The binder, an antibody Fv, covers a helical face and the neighbouring strand and loops of a type II toxin-antitoxin HicA family toxin from Pseudomonadota. This surface has a largely hydrophobic centre and a charged rim.

Target sequence: MRYYLSTGKQDKNITAMRNNPRDWRIEQLESVAAHAGLKVRKNGGSLVVIQRDGCPLEVCVPARKPIKAVYVLQLLALIDWSPD

Starting binder: VH: EVQLQESGPSLVKPSQTLSLTCSVTGDSVSRNIWSWIRKFPGNKLEYMGYIDYNDDTEYHPSLKSRISITRDTSKNQYYLQLNSVTTEDTATYYCARYPLEYWGQGTSVTVSS VL: DIVLTQSPATLSVTPGDSVSLSCRASQSVSAWLHWYQQKSHESPRLLIKYASTLESGIPSRFSGSGSGTDFTLSINSVETEDFGMYFCQQGKPDLLTFGGGTKLEIK

A model of the two together, with the target as the first chain:
């Protein structure tokens, strides 16, 4: 149950990102990624790299503000990826 | 069903501005990211650029001095302007929704005296 | 710019043949590599996304493989409706690029 309550906020954020991928902060992308079970690493301080086990996709988000919508859309594609 | 349809002149004179319209149905141009692509004679494709929901644009570096992508959310349309055209701008122009799962049918534009 | 080099430029085959089309990127695109088919006077049609994921509605004779810089589109037992142009497209950076294309034509 504790995980369910914690994940409810990030499920709402994922839905909101799908409806409007603008105005998100890098910390929010990291939290959504962690919630979705994705691995997050910081590469040289200027990039945040997000990857999913078994998925060949890497999302490389410039840590500079503002976060462009294309990177939110790439994160959503990584979240939606399945190993079919 | 998301549909995109290009419209505009089929013939433009050198040094003039090419202006194209993309009309969108089944989705809103106020959301998502909207792109222009062109195909040259010889089947070479070029991604020209996009406009996002914040009116932020990104353009191909070779076009930055001449290109403008804009939108009108009340008409559910977005637009391409390409200034100072030459015969090298002769191509079929496509509108498409990023990440390019939906394309218009394309409109052929010839730049000729 | 990331340059995508497709080979061969033209591939002449008989229906029933199996073929492979190559796309090579000038730098790694991880798996942000997509394949499109374009027939004369039509818009491009997405076949394969993310290097290997078959798009809904695309026949299973199409498959994709690779990651990083070397990618392959395979067609097992080419059918008459498969003739046309095939393009790879990379989408890792926010400025997408296309390969030069491979023309698949009837022998």
């Amino acid at each position: 149950m504790r995980y369910y309550l914690s994940t409810g906020k990030q499920d709402k954020n994922i839905t909101a990102m799908r409806n409007n991928p603008r105005d998100w902060r890098i910390e929010q992308l990291e939290s959504v990624a962690a919630h979705a079970g994705l691995k997050v690493r910081k590469n040289g301080g200027s990039l945040v790299v997000i990857q999913r086990d078994g998925c060949p996709l890497e999302v490389c988000v410039p840590a500079r503000k503002p976060i462009k919508a294309v990177y939110v859309l790439q994160l959503l594609a990584l979240i939606d990826w399945s190993p079919d | 069903e998301v549909q995109l349809q290009e419209s505009g002149p089929s013939l433009v004179k050198p040094s003039q501005t090419l202006s194209l319209t993309c009309s969108v149905t089944g989705d809103s141009v106020s959301r998502n990211i909207w792109s222009w692509i062109r195909k040259f004679p010889g089947n070479k494709l070029e991604y020209m650029g996009y406009i996002d929901y914040n009116d932020d644009t990104e353009y191909h570096p070779s076009l930055k001095s001449r290109i403008s992508i804009t939108r009108d959310t009340s008409k559910n349309q977005y637009y391409l302007q390409l200034n100072s055209v030459t015969t090298e701008d002769t191509a079929t122009y496509y509108c498409a929704r990023y990440p390019l799962e939906y394309w218009g049918q394309g409109t052929s534009v010839t730049v000729s005296s | 710019d990331i340059v995508l080099t497709q080979s061969p430029a033209t591939l002449s085959v008989t229906p029933g043949d199996s073929v492979s089309l190559s796309c090579r990127a000038s730098q790694s695109v991880s798996a942000w590599l997509h394949w499109y088919q374009q027939k004369s006077h039509e818009s491009p049609r997405l076949l394969i996304k993310y290097a290997s994921t078959l798009e809904s509605g695309i026949p299973s004779r199409f498959s994709g493989s690779g990651s990083g810089t070397d990618f392959t589109l395979s067609i097992n037992s080419v059918e008459t409706e498969d003739f046309g142009m095939y393009f790879c497209q990379q989408g890792k950076p926010d400025l997408l690029t296309f390969g030069g294309g491979t023309k698949l034509e009837i022998k």

All structures and binding effects described here were computed, not measured. Binder residues are marked HC (heavy chain) or LC (light chain), and unmarked residues belong to the target. Numbering is sequential along each chain. Each design was made from the best one so far, the parent sequence.

The first design, LC K92Q in CDR-L3, was predicted to leave the stability of the complex about unchanged. LC Lys92 had only grazed Gln74, and the glutamine found no lasting partner. A salt bridge between LC Asp94 and Lys68 and a contact between HC Tyr53 and Asn20 also disappeared, suggesting that neither was essential. The swap was not kept.

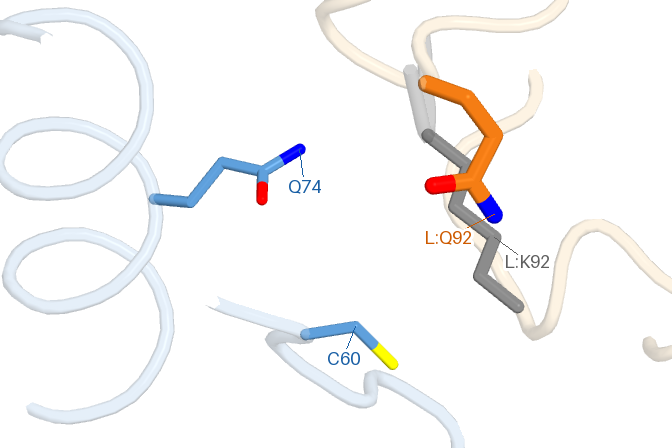
LC K92Q near Cys60 and Gln74, with the old side chain gray, the new one orange and target residues blue. These views use one predicted model apiece and draw its polar contacts as dashes; the text counts only contacts that most of the models share.

HC N54K/LC W32I was predicted to destabilize the complex severely. In CDR-L1, LC Trp32 had rested against Leu57, Val59, Gln74 and Ala77 and hydrogen-bonded to the Glu58 backbone, whereas HC Asn54 in CDR-H2 only brushed Arg22 and Asp23. The new binder could not be placed reliably. Isoleucine lacks both the broad ring and its hydrogen-bond donor, making that swap the likelier cause, though it was not isolated.

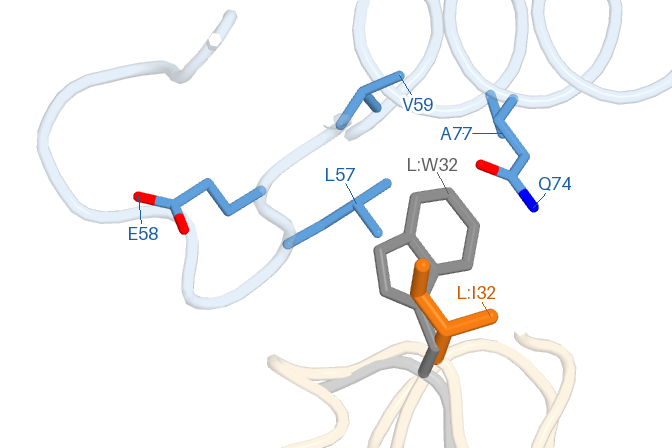
LC W32I beside Leu57, Glu58, Val59, Gln74 and Ala77.

For HC Y53F/LC D94S, the prediction was a destabilized complex. Without the hydroxyl, the CDR-H2 ring still met Pro21, Arg22 and Ala69 but lost Asn20. The serine in CDR-L3 gave up the salt bridge to Lys68 and only skimmed Val70 and Tyr71. Either swap could have been responsible.

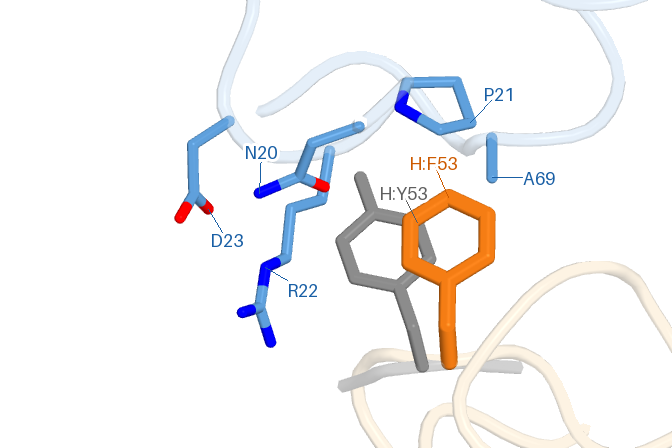
HC Y53F with Asn20, Pro21, Arg22, Asp23 and Ala69.

On its own, HC Y53R was predicted to destabilize the complex. The arginine hydrogen-bonded to Asn20 and the Asn19 backbone and stayed against Pro21, but left Arg22 and Ala69. LC Asp94 meanwhile traded its Lys68 salt bridge for a hydrogen bond to Tyr71. The new polar bonds apparently did not repay the lost packing.

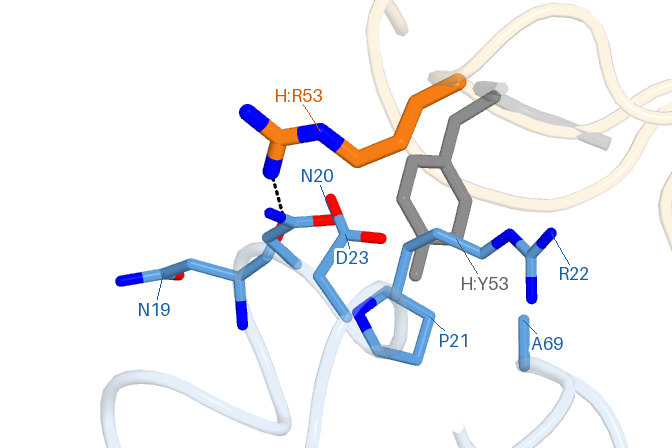
HC Y53R alongside Asn19 through Asp23 and Ala69.

The next design carried LC S30R/Y50P and was predicted to destabilize the complex greatly. LC Ser30 in CDR-L1 had hydrogen-bonded to the Glu58 backbone, and LC Tyr50 in CDR-L2 had covered Leu57 and Ala77. No dependable bound arrangement emerged. Proline would remove that aromatic cover and might distort the loop, but the arginine may also have contributed.

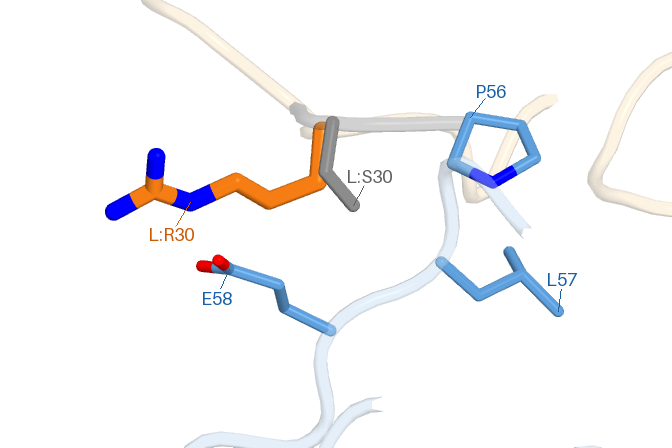
LC S30R next to Pro56, Leu57 and Glu58.

LC Y50W made little difference to predicted stability. Tryptophan lay against Leu57 and Ala77 just as tyrosine had, so this patch seemed to accept either aromatic ring without rewarding the larger one. The starting binder remained the parent sequence.

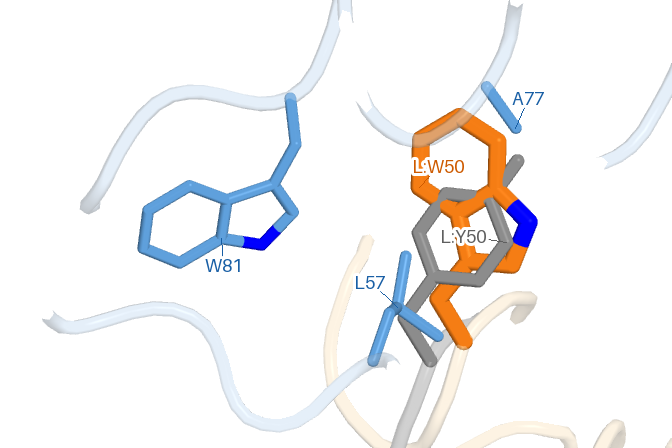
LC Y50W with Leu57, Ala77 and Trp81.

Combining HC I33V/LC W32K gave a large predicted destabilization. HC Ile33 in CDR-H1 had sat against Val70 and Leu73, and valine shortened it by one carbon. Lysine put a flexible, charged chain where LC Trp32 had covered mostly nonpolar surface. That looked like the harsher change, but the binder's position was too uncertain to reveal new contacts.

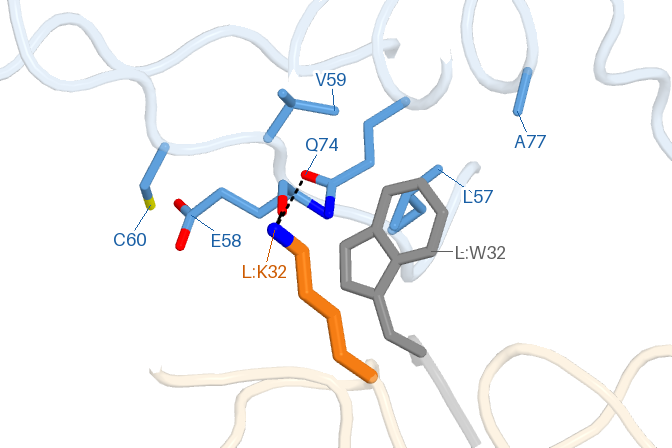
LC W32K among Leu57 through Cys60, Gln74 and Ala77.

HC Y53E was predicted to destabilize the complex. Glutamate kept Pro21 and Arg22, and its backbone hydrogen-bonded to Arg22, but the opposite charges formed no salt bridge. Contact with Asn20 and Ala69 was lost, as was the bridge from LC Asp94 to Lys68. Like arginine, it failed to span Pro21 and Ala69, a patch that probably suits a less polar side chain.

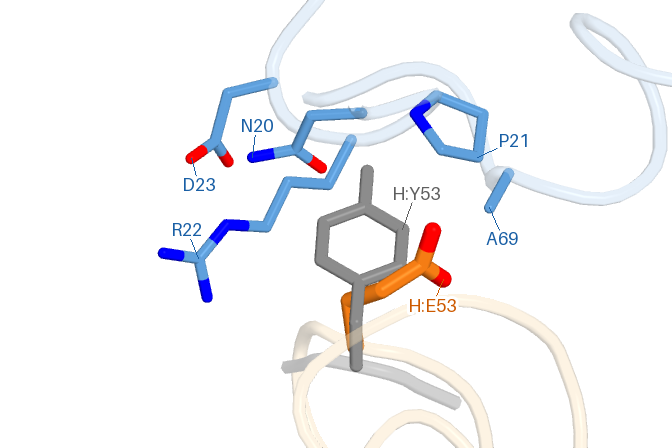
HC Y53E near Asn20, Pro21, Arg22, Asp23 and Ala69.

With HC E58T/LC S30D, the complex was predicted to be destabilized. In CDR-H2, threonine reduced the salt bridge between HC Glu58 and Lys68 to a glancing contact. LC Asp30 lost serine's hydrogen bond and brought a negative charge against the target's own Glu58. Both changes looked electrostatically unfavorable, and a new backbone hydrogen bond between LC Ala31 and Pro56 did not rescue the design.

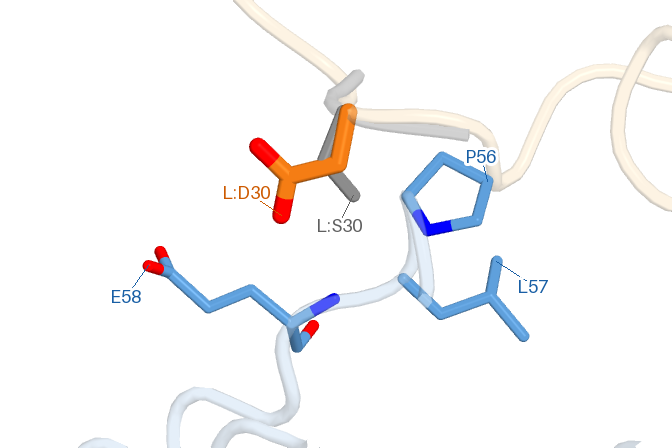
LC S30D beside the target's Pro56, Leu57 and Glu58.

The adjacent CDR-L1 swaps LC A31W/W32R were predicted to destabilize the complex sharply. LC Ala31 had fitted against Pro56 and Leu57, where tryptophan may have been too bulky, and arginine removed the aromatic ring next door. As with both earlier designs that replaced LC Trp32, no trustworthy binding geometry was found, although each included a second swap.

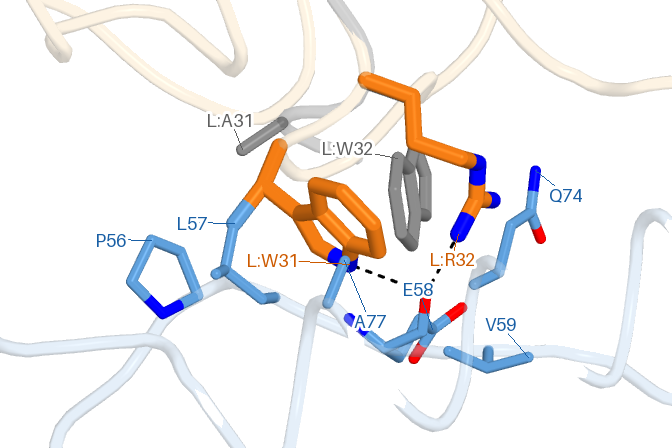
LC A31W/W32R with Pro56 through Val59, Gln74 and Ala77.

HC D56W, in CDR-H2, was predicted to stabilize the complex. The aspartate had made no sustained contact, while tryptophan reached Arg22 and Pro66. A broad ring suits both proline and arginine's flat end, which plausibly explains the gain. Elsewhere, LC Ser30 settled against Glu58 and LC Lys92 against Cys60, while LC Trp32 lost Val59 and Ala77. This design became the parent sequence.

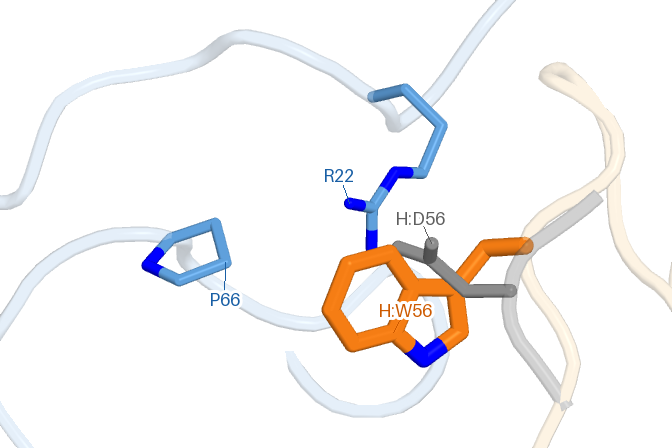
HC D56W with Arg22 and Pro66.

For LC A31E/D94V, the predicted result was a severely destabilized complex. Glutamate introduced bulk and charge where alanine had met nonpolar Pro56 and Leu57. Valine removed an aspartate that had touched Val70 and formed a salt bridge with Lys68. The binder could no longer be positioned with confidence, and the two effects could not be separated.

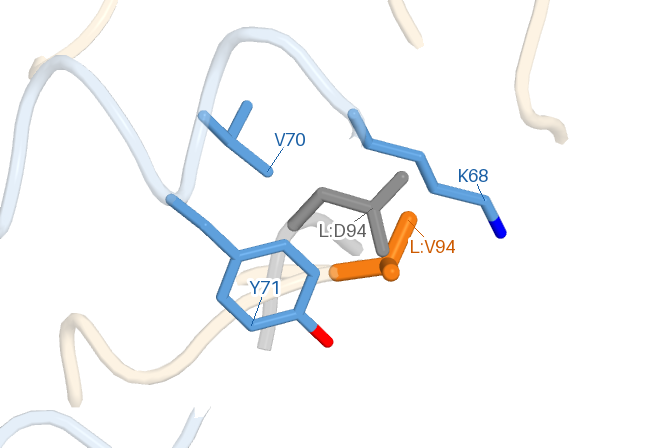
LC D94V near Lys68, Val70 and Tyr71.

HC Y53P/LC T53K was predicted to stabilize the complex, and both swaps entered the parent sequence. In CDR-L2, threonine had scarcely reached Asp84, whereas the longer lysine formed a salt bridge with it, hydrogen-bonded to the Ser82 backbone and lay along Trp81. HC Pro53 retained Pro21, Arg22 and Ala69 without an aromatic ring. HC Ile33 gained Ala69, LC Trp32 regained Ala77, HC Trp56 moved from Arg22 and Pro66 to Lys68, and HC Asp52 lost a salt bridge to Arg22. The lysine offered the clearest explanation, but neither swap was tested alone.

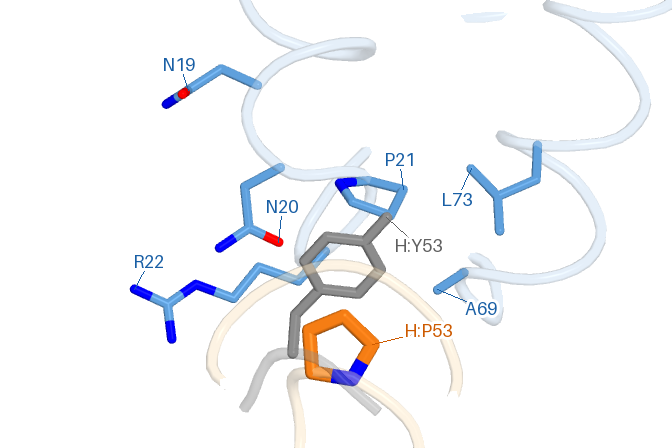
HC Y53P alongside Asn19 through Arg22, Ala69 and Leu73.

LC S30D, this time alone, left predicted stability about the same and was not retained. Serine had only light contact with Pro56, Leu57 and Glu58 in this parent sequence. Aspartate again sat near the like-charged Glu58, perhaps offset by the reappearing backbone bond between LC Ala31 and Pro56. This pointed toward HC E58T as the cost in the earlier pair, though the background had changed.

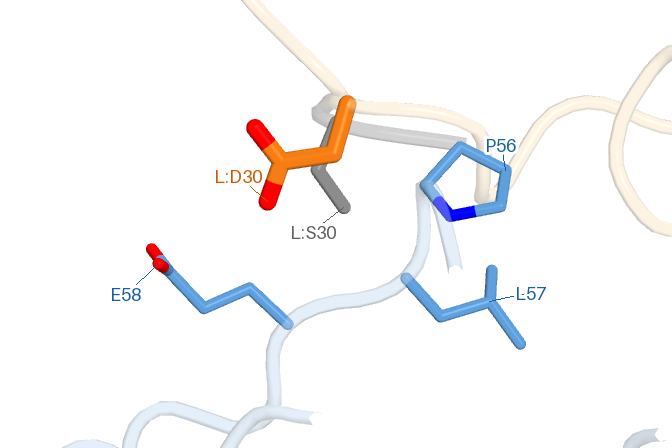
LC S30D shown with Pro56, Leu57 and Glu58.

The pair HC N32R/LC D94P was predicted to stabilize the complex and was carried forward. In CDR-H1, asparagine's faint contacts with Pro21 and Leu73 gave way to an equally faint one between arginine and Arg18. LC Pro94 had no persistent partner, and Lys68 lost its salt bridges to both LC Asp94 and HC Glu58, while LC Ala31 gained the backbone bond to Pro56. These contacts did not readily explain the gain; proline may have stiffened CDR-L3 in a useful shape.

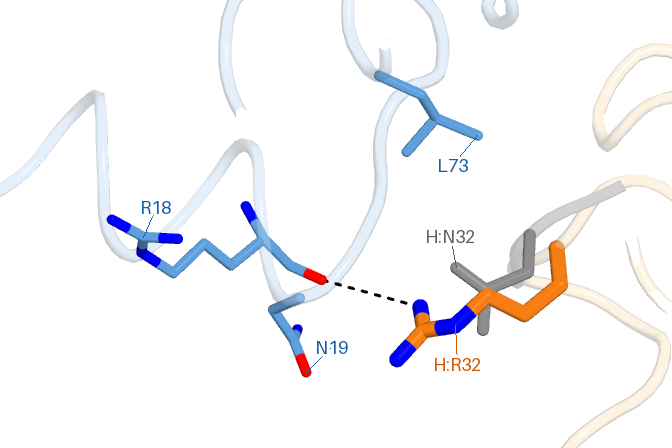
HC N32R near Arg18, Asn19 and Leu73.

HC D52T/LC P93E was predicted to destabilize the complex. In CDR-L3, LC Pro93 had nestled against Val70, Tyr71 and Gln74, and glutamate held none of them. In CDR-H2, threonine met Arg22 where aspartate had grazed Ala69. HC Trp56 also gained Arg22, HC Pro53 exchanged its Arg22 contacts for Asn20, and HC Arg31 shifted from Asn20 to Asn19. Losing proline's fit against the helix was a plausible cost, though not an isolated one.

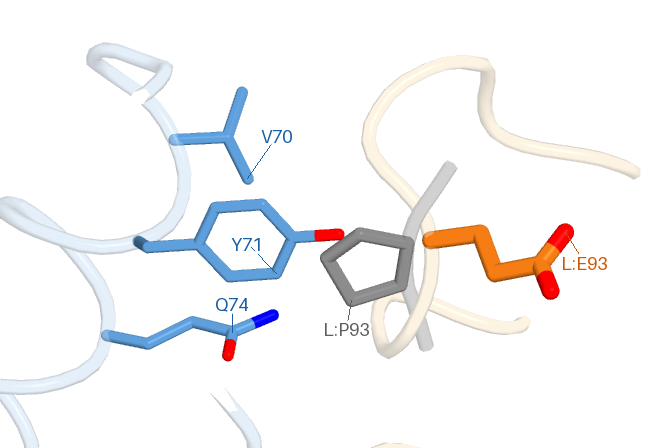
LC P93E with Val70, Tyr71 and Gln74.

The best design overall carried HC N32R/Y53P/D56W and LC T53K/D94P, and its complex was predicted to be far more stable than the starting one.

Final binder: VH: EVQLQESGPSLVKPSQTLSLTCSVTGDSVSRRIWSWIRKFPGNKLEYMGYIDPNDWTEYHPSLKSRISITRDTSKNQYYLQLNSVTTEDTATYYCARYPLEYWGQGTSVTVSS VL: DIVLTQSPATLSVTPGDSVSLSCRASQSVSAWLHWYQQKSHESPRLLIKYASKLESGIPSRFSGSGSGTDFTLSINSVETEDFGMYFCQQGKPPLLTFGGGTKLEIK

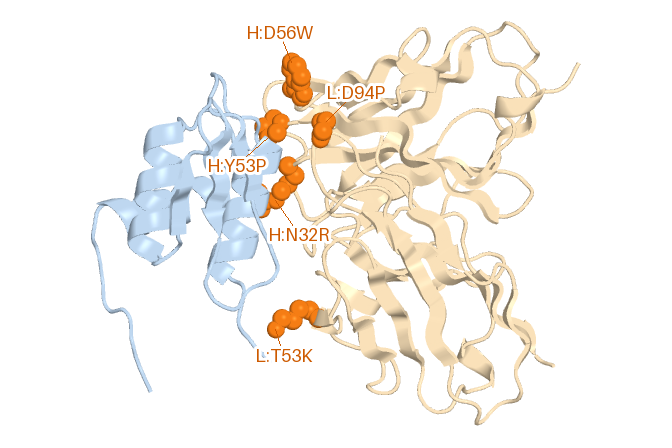
The whole final complex, with the target pale blue, the binder pale orange and the side chains changed from the start as orange spheres.

Against this target, the predictions favor nonpolar cover of the central helix and Leu57. HC Ile33 and HC Tyr98 covered Val70 and Leu73, LC Pro93 met Val70 and Tyr71, and either tyrosine or tryptophan served at LC 50. LC Trp32 appeared to be the main anchor, combining broad packing with a hydrogen bond to the Glu58 backbone. Backbone bonds from LC Ala31 to Pro56 and LC Gly91 to Gln74 completed this centre.

At the rim, the predictions favor tryptophan at HC 56, the only gain traced to a single swap. With less certainty, they favor lysine at LC 53 reaching Asp84, an uncharged residue such as proline at HC 53 spanning Pro21 and Ala69, and HC Arg32 together with LC Pro94. Salt bridges to Lys68 appeared dispensable in some settings. The predictions argue against charge at HC 53 and, on the evidence of paired swaps, against replacing LC Trp32, enlarging LC Ala31, or putting proline at LC 50 or glutamate at LC 93.